# A nanobody interface with a SUF system Fe-S cluster assembly protein

A carboxylate is costly to take out of water, whereas a hydrophobic side chain is readily buried. The site considered here, on a SUF system Fe-S cluster assembly protein from Pseudomonadota, sets an acidic loop among prolines, methionines and other nonpolar residues, so a binder must accommodate both kinds of chemistry at once.

The target sequence is: MNETLTPYIKKPEGADDKPIESGARPRTPEELRPDIVDALRTVYDPEIPVNIYDLGLIYNFEIDEDYFVDVSMTLTAPGCPVAETFPGIVENAVKSVVGVSDARVELTFDPPWTMDNMSEEAKLELGMI

The starting nanobody (VHH) is: QLQLVESGGGLVQPGGSLRLSCEASGFTVSDRAMYWYRQAPGKQRELVAFIRTFGMIFYADSVKGRFTISRDNAKNTVYLQMNSLRPEDTAIYYCVTTQNIGGRYELYWGKGTPVTVSS

All complexes described here are computed models, and all outcomes are predictions rather than measurements. Numbering is sequential along each chain and follows no antibody scheme.

In the starting model, binder residues A33, Y35, R52 and T53 surround target E47. Elsewhere in CDR2, F54 rests against target C80 and P81, while F50 and F58 meet target M115. CDR3 lies by target Y8, K10 and P49. Each trial modifies the best design so far, the incumbent, and is judged against it.

## CDR1 and CDR2 at the acidic loop

With R52K/T53N/Y105F in place, the binder in the first trial is predicted to fall far short of the incumbent. Binder R52 originally forms salt bridges with target D45 and E47, T53 hydrogen-bonds to E47, and Y105 in CDR3 lies against target Y8. Lysine retains the charge and phenylalanine the ring, yet the variant has no reliable binding pose. Seemingly mild substitutions can evidently be disruptive together, although none can be singled out.

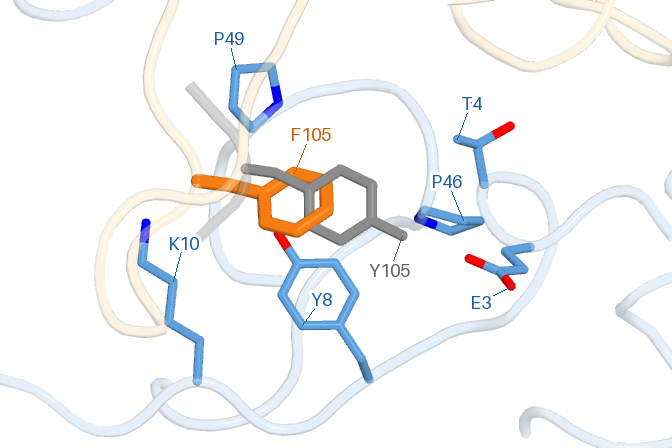
Y105F is shown near target Y8, K10, P46 and P49, with the old side chain gray, the new one orange and target residues blue. These views use one predicted model apiece and draw its polar contacts as dashes; the description keeps to bonds found in a majority of the models.

The second trial, Y35L/R52N/T53A, yields a much worse predicted binder than the incumbent. Leucine lacks the hydroxyl that binder Y35 offers to the backbone of target E47, asparagine lacks the charge of R52, and alanine lacks the hydroxyl of T53. The variant cannot be placed with confidence, plausibly because so much of the polar environment of E47 changes at once.

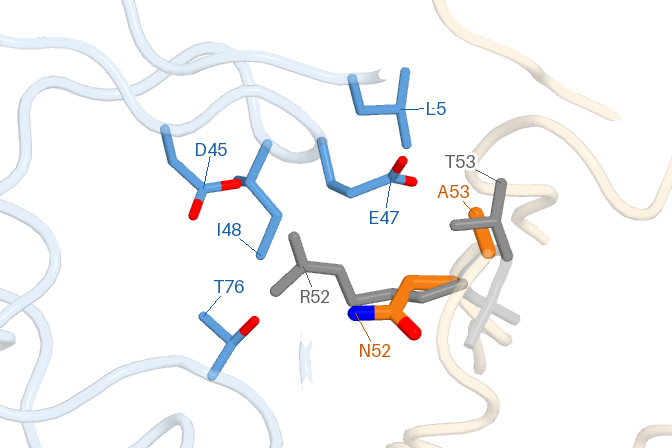
R52N and T53A are shown with target D45, E47, I48 and T76.

What R32E/F54H does to predicted binding in the third trial is reduce it sharply. Binder R32 only grazes target E47, but glutamate there could bring like charges together. Histidine, meanwhile, offers a smaller, more polar ring to target C80 and P81. Either change might explain why no dependable pose emerges.

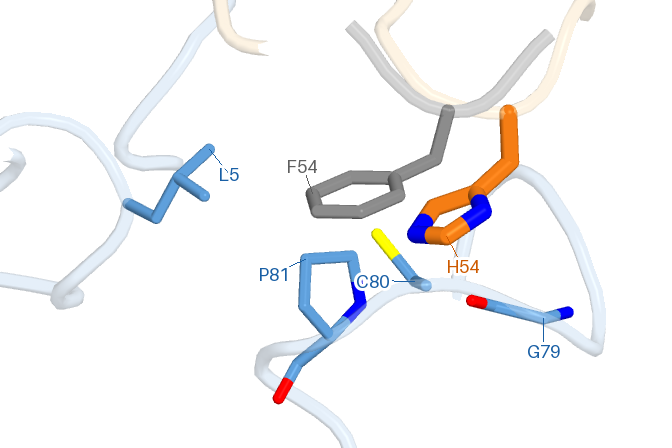
F54H is shown beside target G79, C80 and P81.

With F50R/R52H/L107V, the fourth trial is expected to underperform the incumbent by a wide margin. Arginine introduces a charge where binder F50 meets nonpolar target I48 and M115, histidine shortens the reach of position 52, and valine trims the CDR3 side chain that touches target P49. The model settles on no clear pose, so the individual costs remain unknown.

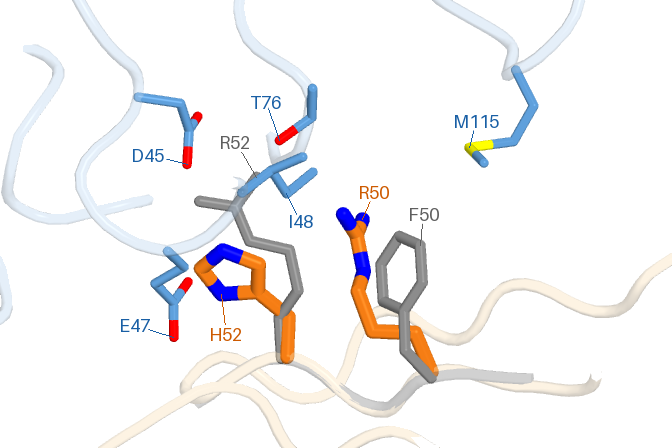
R52H and F50R, laid onto the earlier design's pose, are shown with target D45, E47, I48 and M115.

## CDR3 and the rim of the site

The T53N/T98W/Y105V variant of the fifth trial is a far worse binder than the incumbent in the prediction. Binder T53 is again replaced, and T98, which only brushes target E47 and P49, becomes a bulky tryptophan that may crowd the loop. Valine removes the ring beside target Y8. There is no trustworthy pose in which to distinguish these effects.

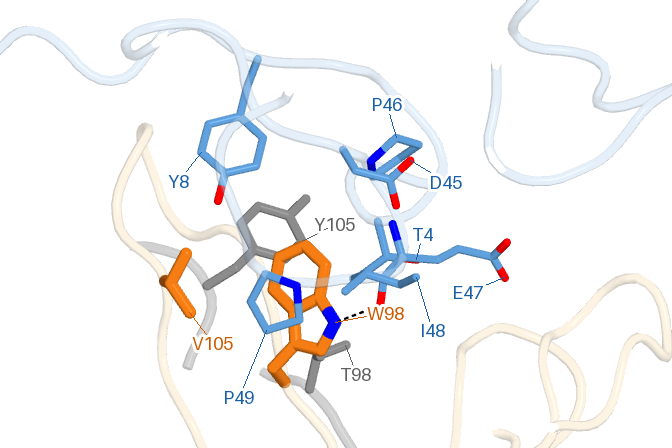
T98W and Y105V are shown with target Y8, P46, E47 and P49.

The computed effect of A33H/F54Y/Y105I, the sixth trial, is a large reduction in binding. Binder A33 sits directly against target E47, where there may be little room for histidine. The other substitutions add a hydroxyl near target C80 and P81 and put a branched chain by target Y8. The pose is again unresolved, and the starting design remains the incumbent.

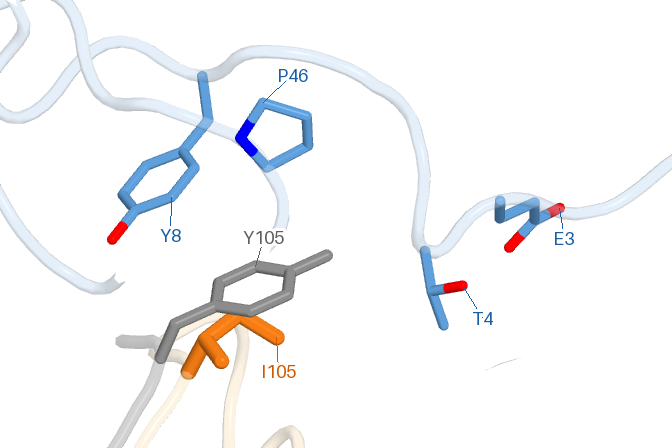
Y105I, laid onto the earlier design's pose, is shown with target E3, T4, Y8 and P46.

With D31S/N100G in place, the binder in the seventh trial is predicted to outperform the incumbent. Position 31 in CDR1 exchanges a glancing contact with target N2 for one with T4, and position 100 in CDR3 has no persistent partner before or after. The contacts do not explain the gain, though shedding a negative charge near an acidic target could help. Both substitutions are carried forward.

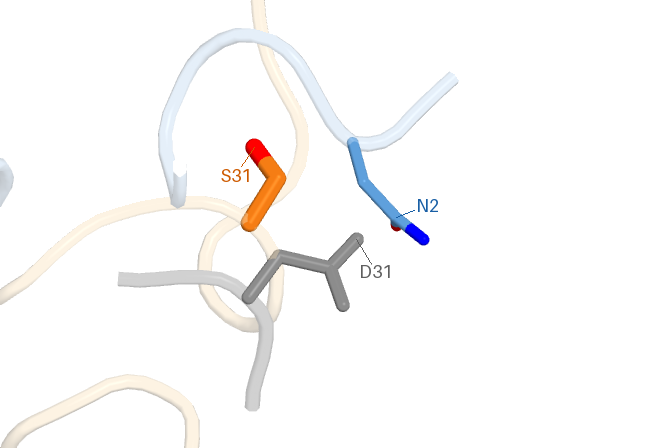
D31S is shown near target N2.

In the eighth trial, M56L/Y105V/L107F is modelled as about as good a binder as the incumbent. Binder position 56 still skims target T76 and W113. V105 keeps the backbone hydrogen bond and contact with target Y8, trading P46 and P49 for L5, while F107 reaches target L126 as well as P49. These positions appear tolerant, unless gains and losses cancel. The variant is not adopted.

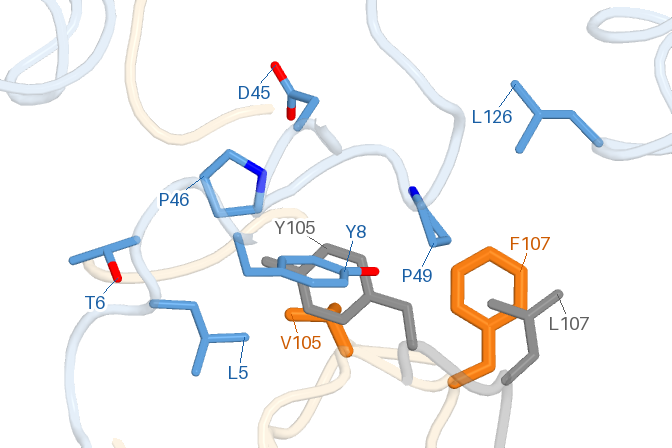
Y105V and L107F are shown with target L5, Y8, P46, P49 and L126.

## The residues flanking target E47

What A33K/T98W/R104F does in the ninth trial is greatly reduce predicted binding. Binder A33 and T98, both small and near target E47, become large, and an aromatic ring replaces the arginine lying against target K10. No convincing pose remains. Lysine might seem a natural partner for glutamate, but the space at position 33 may matter more than charge.

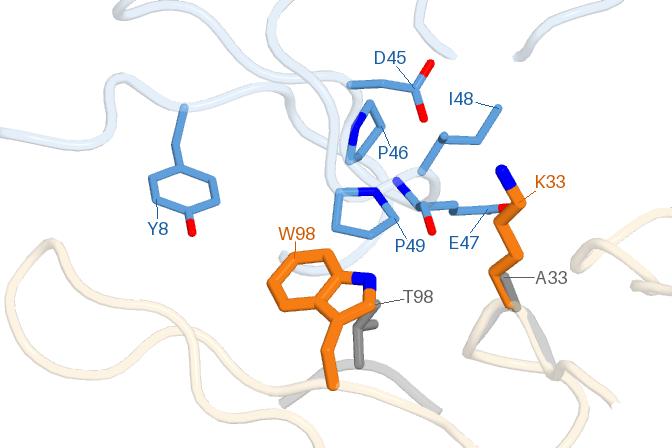
T98W and A33K, laid onto the earlier design's pose, are shown with target D45, P46, E47, I48 and P49.

Carrying Y35V/T53M/F54I, the binder in the tenth trial is predicted to trail far behind the incumbent. It gives up the hydroxyls that binder Y35 and T53 direct at target E47, together with the flat ring against target C80 and P81. Its placement is uncertain, suggesting that hydrophobicity alone cannot stand in for this set of interactions.

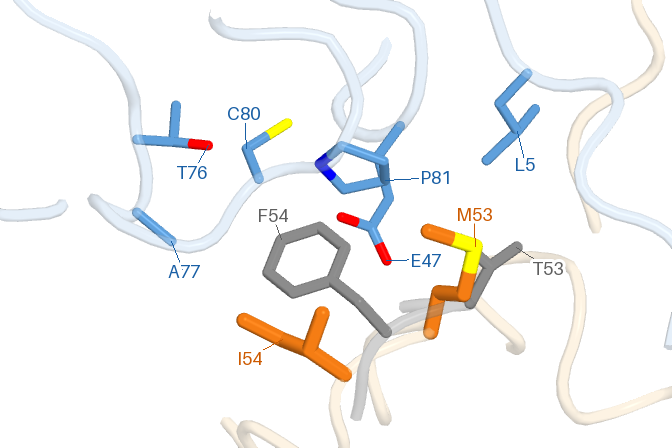
F54I and T53M are shown with target L5, E47, C80 and P81.

The eleventh trial, R52L/F58Y/Y105V, gives a better predicted binder than the incumbent. Binder L52 still rests against target E47, but the salt bridges to D45 and E47 and the hydrogen bond to T76 are gone. Y58 preserves the contacts with target M115 and M128, and V105 only lightly touches target D45, P46 and P49. The salt bridges are thus dispensable in this setting, perhaps because they scarcely repay the cost of desolvating arginine. No single substitution can take the credit, and all three are kept.

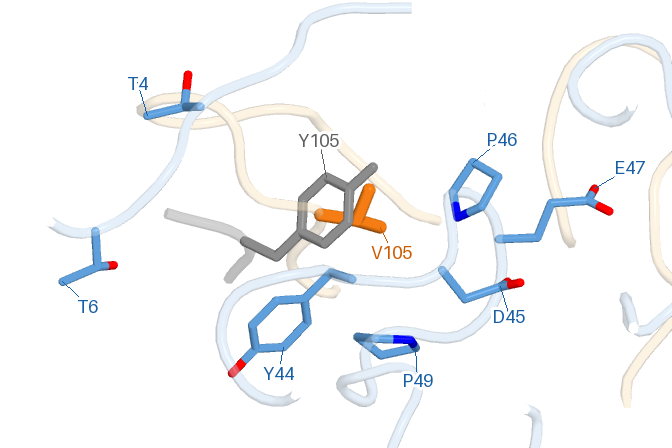
Y105V is shown with target D45, P46, E47 and P49.

The expected effect of A33K/Y35F/F54L, the twelfth trial, is a steep loss of binding. Phenylalanine retains the ring of binder Y35 but cannot hydrogen-bond to the backbone of target E47. Lysine again enlarges position 33, and leucine removes the aromatic face from target C80 and P81. No pose is well defined, and the value of the hydroxyl cannot be separated from the other changes.

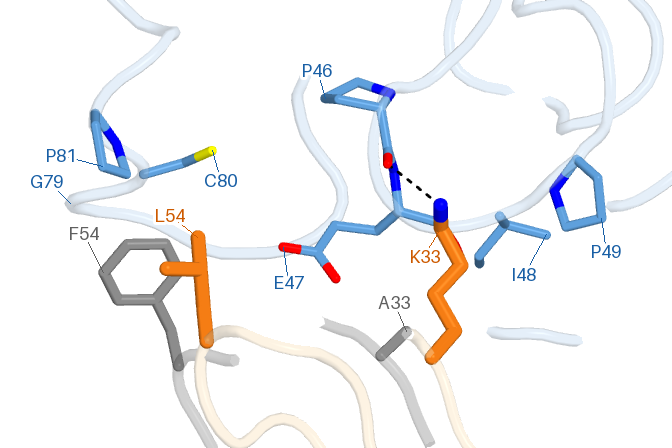
F54L and A33K are shown with target E47, G79, C80 and P81.

With L52I/T98R/V105L in place, the binder in the thirteenth trial is predicted to underperform the incumbent. Binder I52 maintains contact with target E47, while R98 merely grazes target E3 and P46. L105 engages target Y8 and P49, with a backbone hydrogen bond to Y8, and binder F50 gains contact with target I48. These added contacts do not account for the decline; a bulky charge without a firm partner at position 98 is one possible cause.

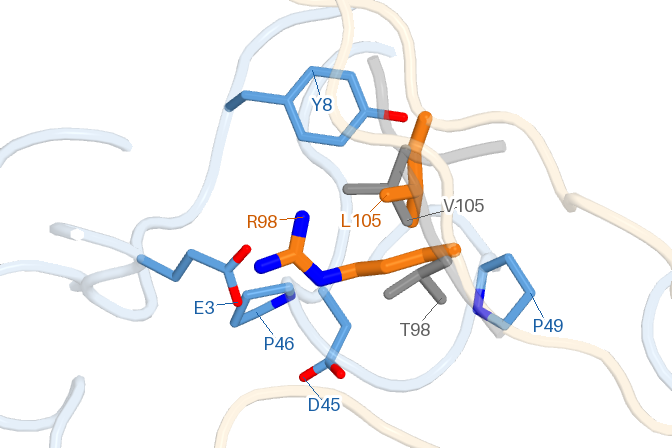
V105L and T98R are shown with target E3, Y8, P46 and P49, with the old binder laid onto the new pose.

## The methionine patch and the target's N-terminal segment

The F50I/G102Q/G103S variant of the fourteenth trial is computed to be a better binder than the incumbent. Binder I50 meets target M115 just as phenylalanine does. In CDR3, Q102 finds no lasting partner and S103 makes slight contact with target Y8. Isoleucine may fit better, or replacing the glycines may restrain the loop, but the contacts do not decide the matter. All three substitutions pass into the incumbent.

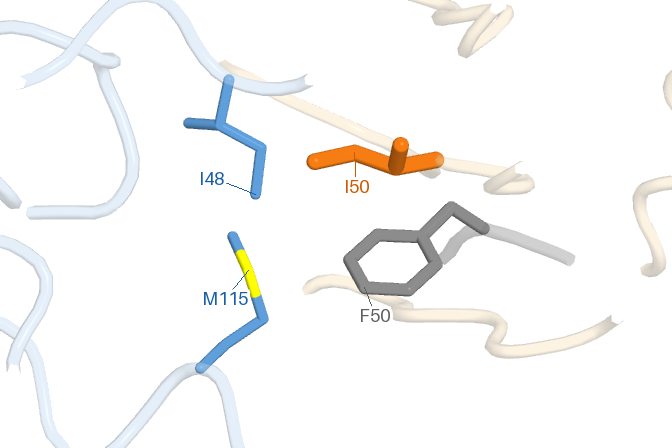
F50I is shown with target I48 and M115.

What S31R/I50T does to modelled binding in the fifteenth trial is reduce it severely. Binder R31 only skirts target E3 and L5, forming no salt bridge. The smaller, polar T50 retains little contact with target M115, and binder R104 no longer lies against target Y8. Poorer coverage of the methionine is a reasonable inference, although the arginine may contribute.

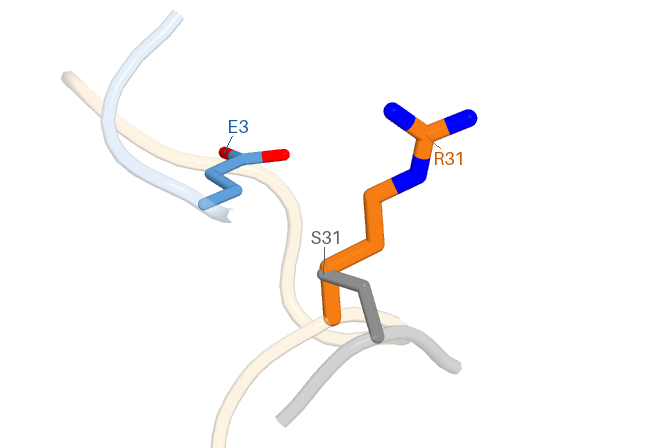
S31R is shown near target E3.

With I50F/T53I/S103G, the sixteenth trial is expected to underperform the incumbent. The restored F50 still meets target M115, and G103 forms a main-chain hydrogen bond with target I9. Binder I53 touches target L5 and E47 and keeps its backbone hydrogen bond to E47, but loses the side-chain one. Target Y8 also loses its contact with binder R104 and its hydrogen bond with V105. The missing hydroxyl is a plausible cause, confounded by the two reversions.

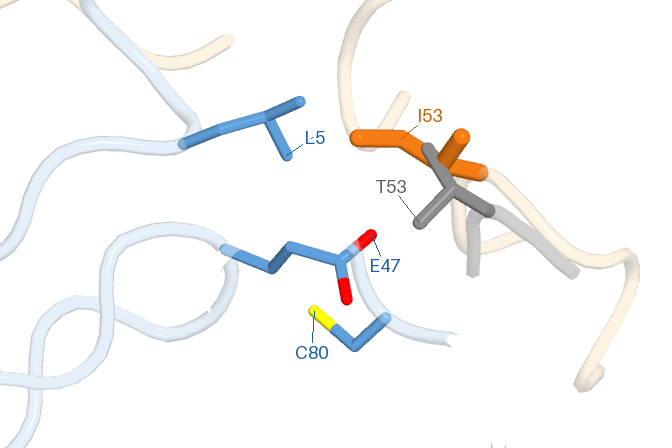
T53I is shown with target L5, E47 and C80.

In the seventeenth trial, Y58N/R104S/L107I is predicted to be a far worse binder than the incumbent. Binder N58 reaches target M115 but not M128, S104 releases target Y8 and K10, and I107 leaves target P49. The pose shifts, and binder V105 exchanges target Y8 and P46 for P49. New contacts from binder I50 to target I48 and from T98 to the backbone of target E47 apparently cannot offset these dispersed losses.

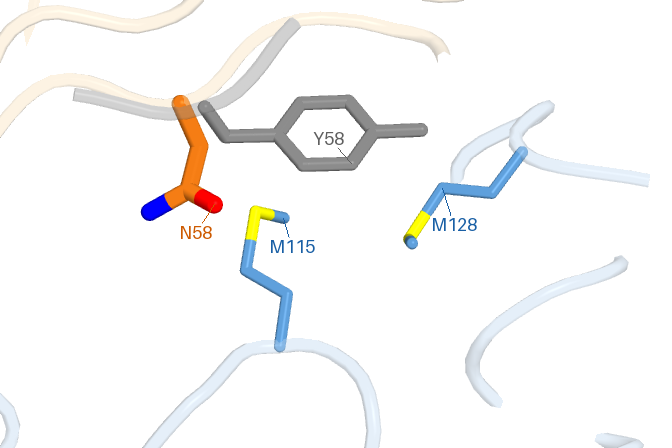
Y58N is shown with target M115 and M128.

## The interface as a whole

The best design overall comes from the fourteenth trial and carries D31S/F50I/R52L/F58Y/N100G/G102Q/G103S/Y105V. It is predicted to bind far better than the starting nanobody, and its interface is modelled with confidence.

Its sequence is: QLQLVESGGGLVQPGGSLRLSCEASGFTVSSRAMYWYRQAPGKQRELVAIILTFGMIYYADSVKGRFTISRDNAKNTVYLQMNSLRPEDTAIYYCVTTQGIQSRVELYWGKGTPVTVSS

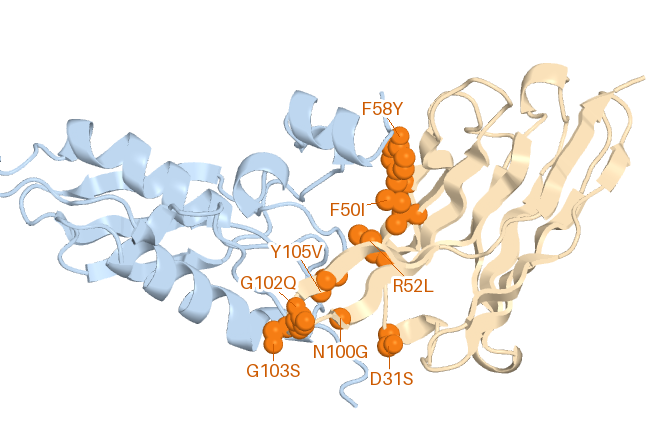
The final complex is shown with the target pale blue, the binder pale orange and the side chains that differ from the start as orange spheres.

The predictions favor a binder that surrounds target E47 with neutral, closely fitting residues: a small A33, hydrogen-bonding hydroxyls on Y35 and T53, and leucine at 52, where a positive charge is not required. They also favor phenylalanine at 54 against target G79, C80 and P81, a hydrophobic residue such as isoleucine at 50 against M115, and an aromatic ring at 58 spanning M115 and M128. In CDR3, R104 covers target Y8 and K10, valine suffices at 105, and leucine, or possibly phenylalanine, at 107 covers target P49. Binder framework residues Y37 and L47 hydrogen-bond to the target backbone at L126 and G127, but remain untested.

The predictions disfavor bulk at binder positions 33 and 98, loss of the hydroxyls at 35 and 53, replacement of F54, polar or charged residues at 50, and short side chains at 58 and 104. Because every trial combines substitutions, these preferences are inferences, firmest where the same pattern recurs in different combinations.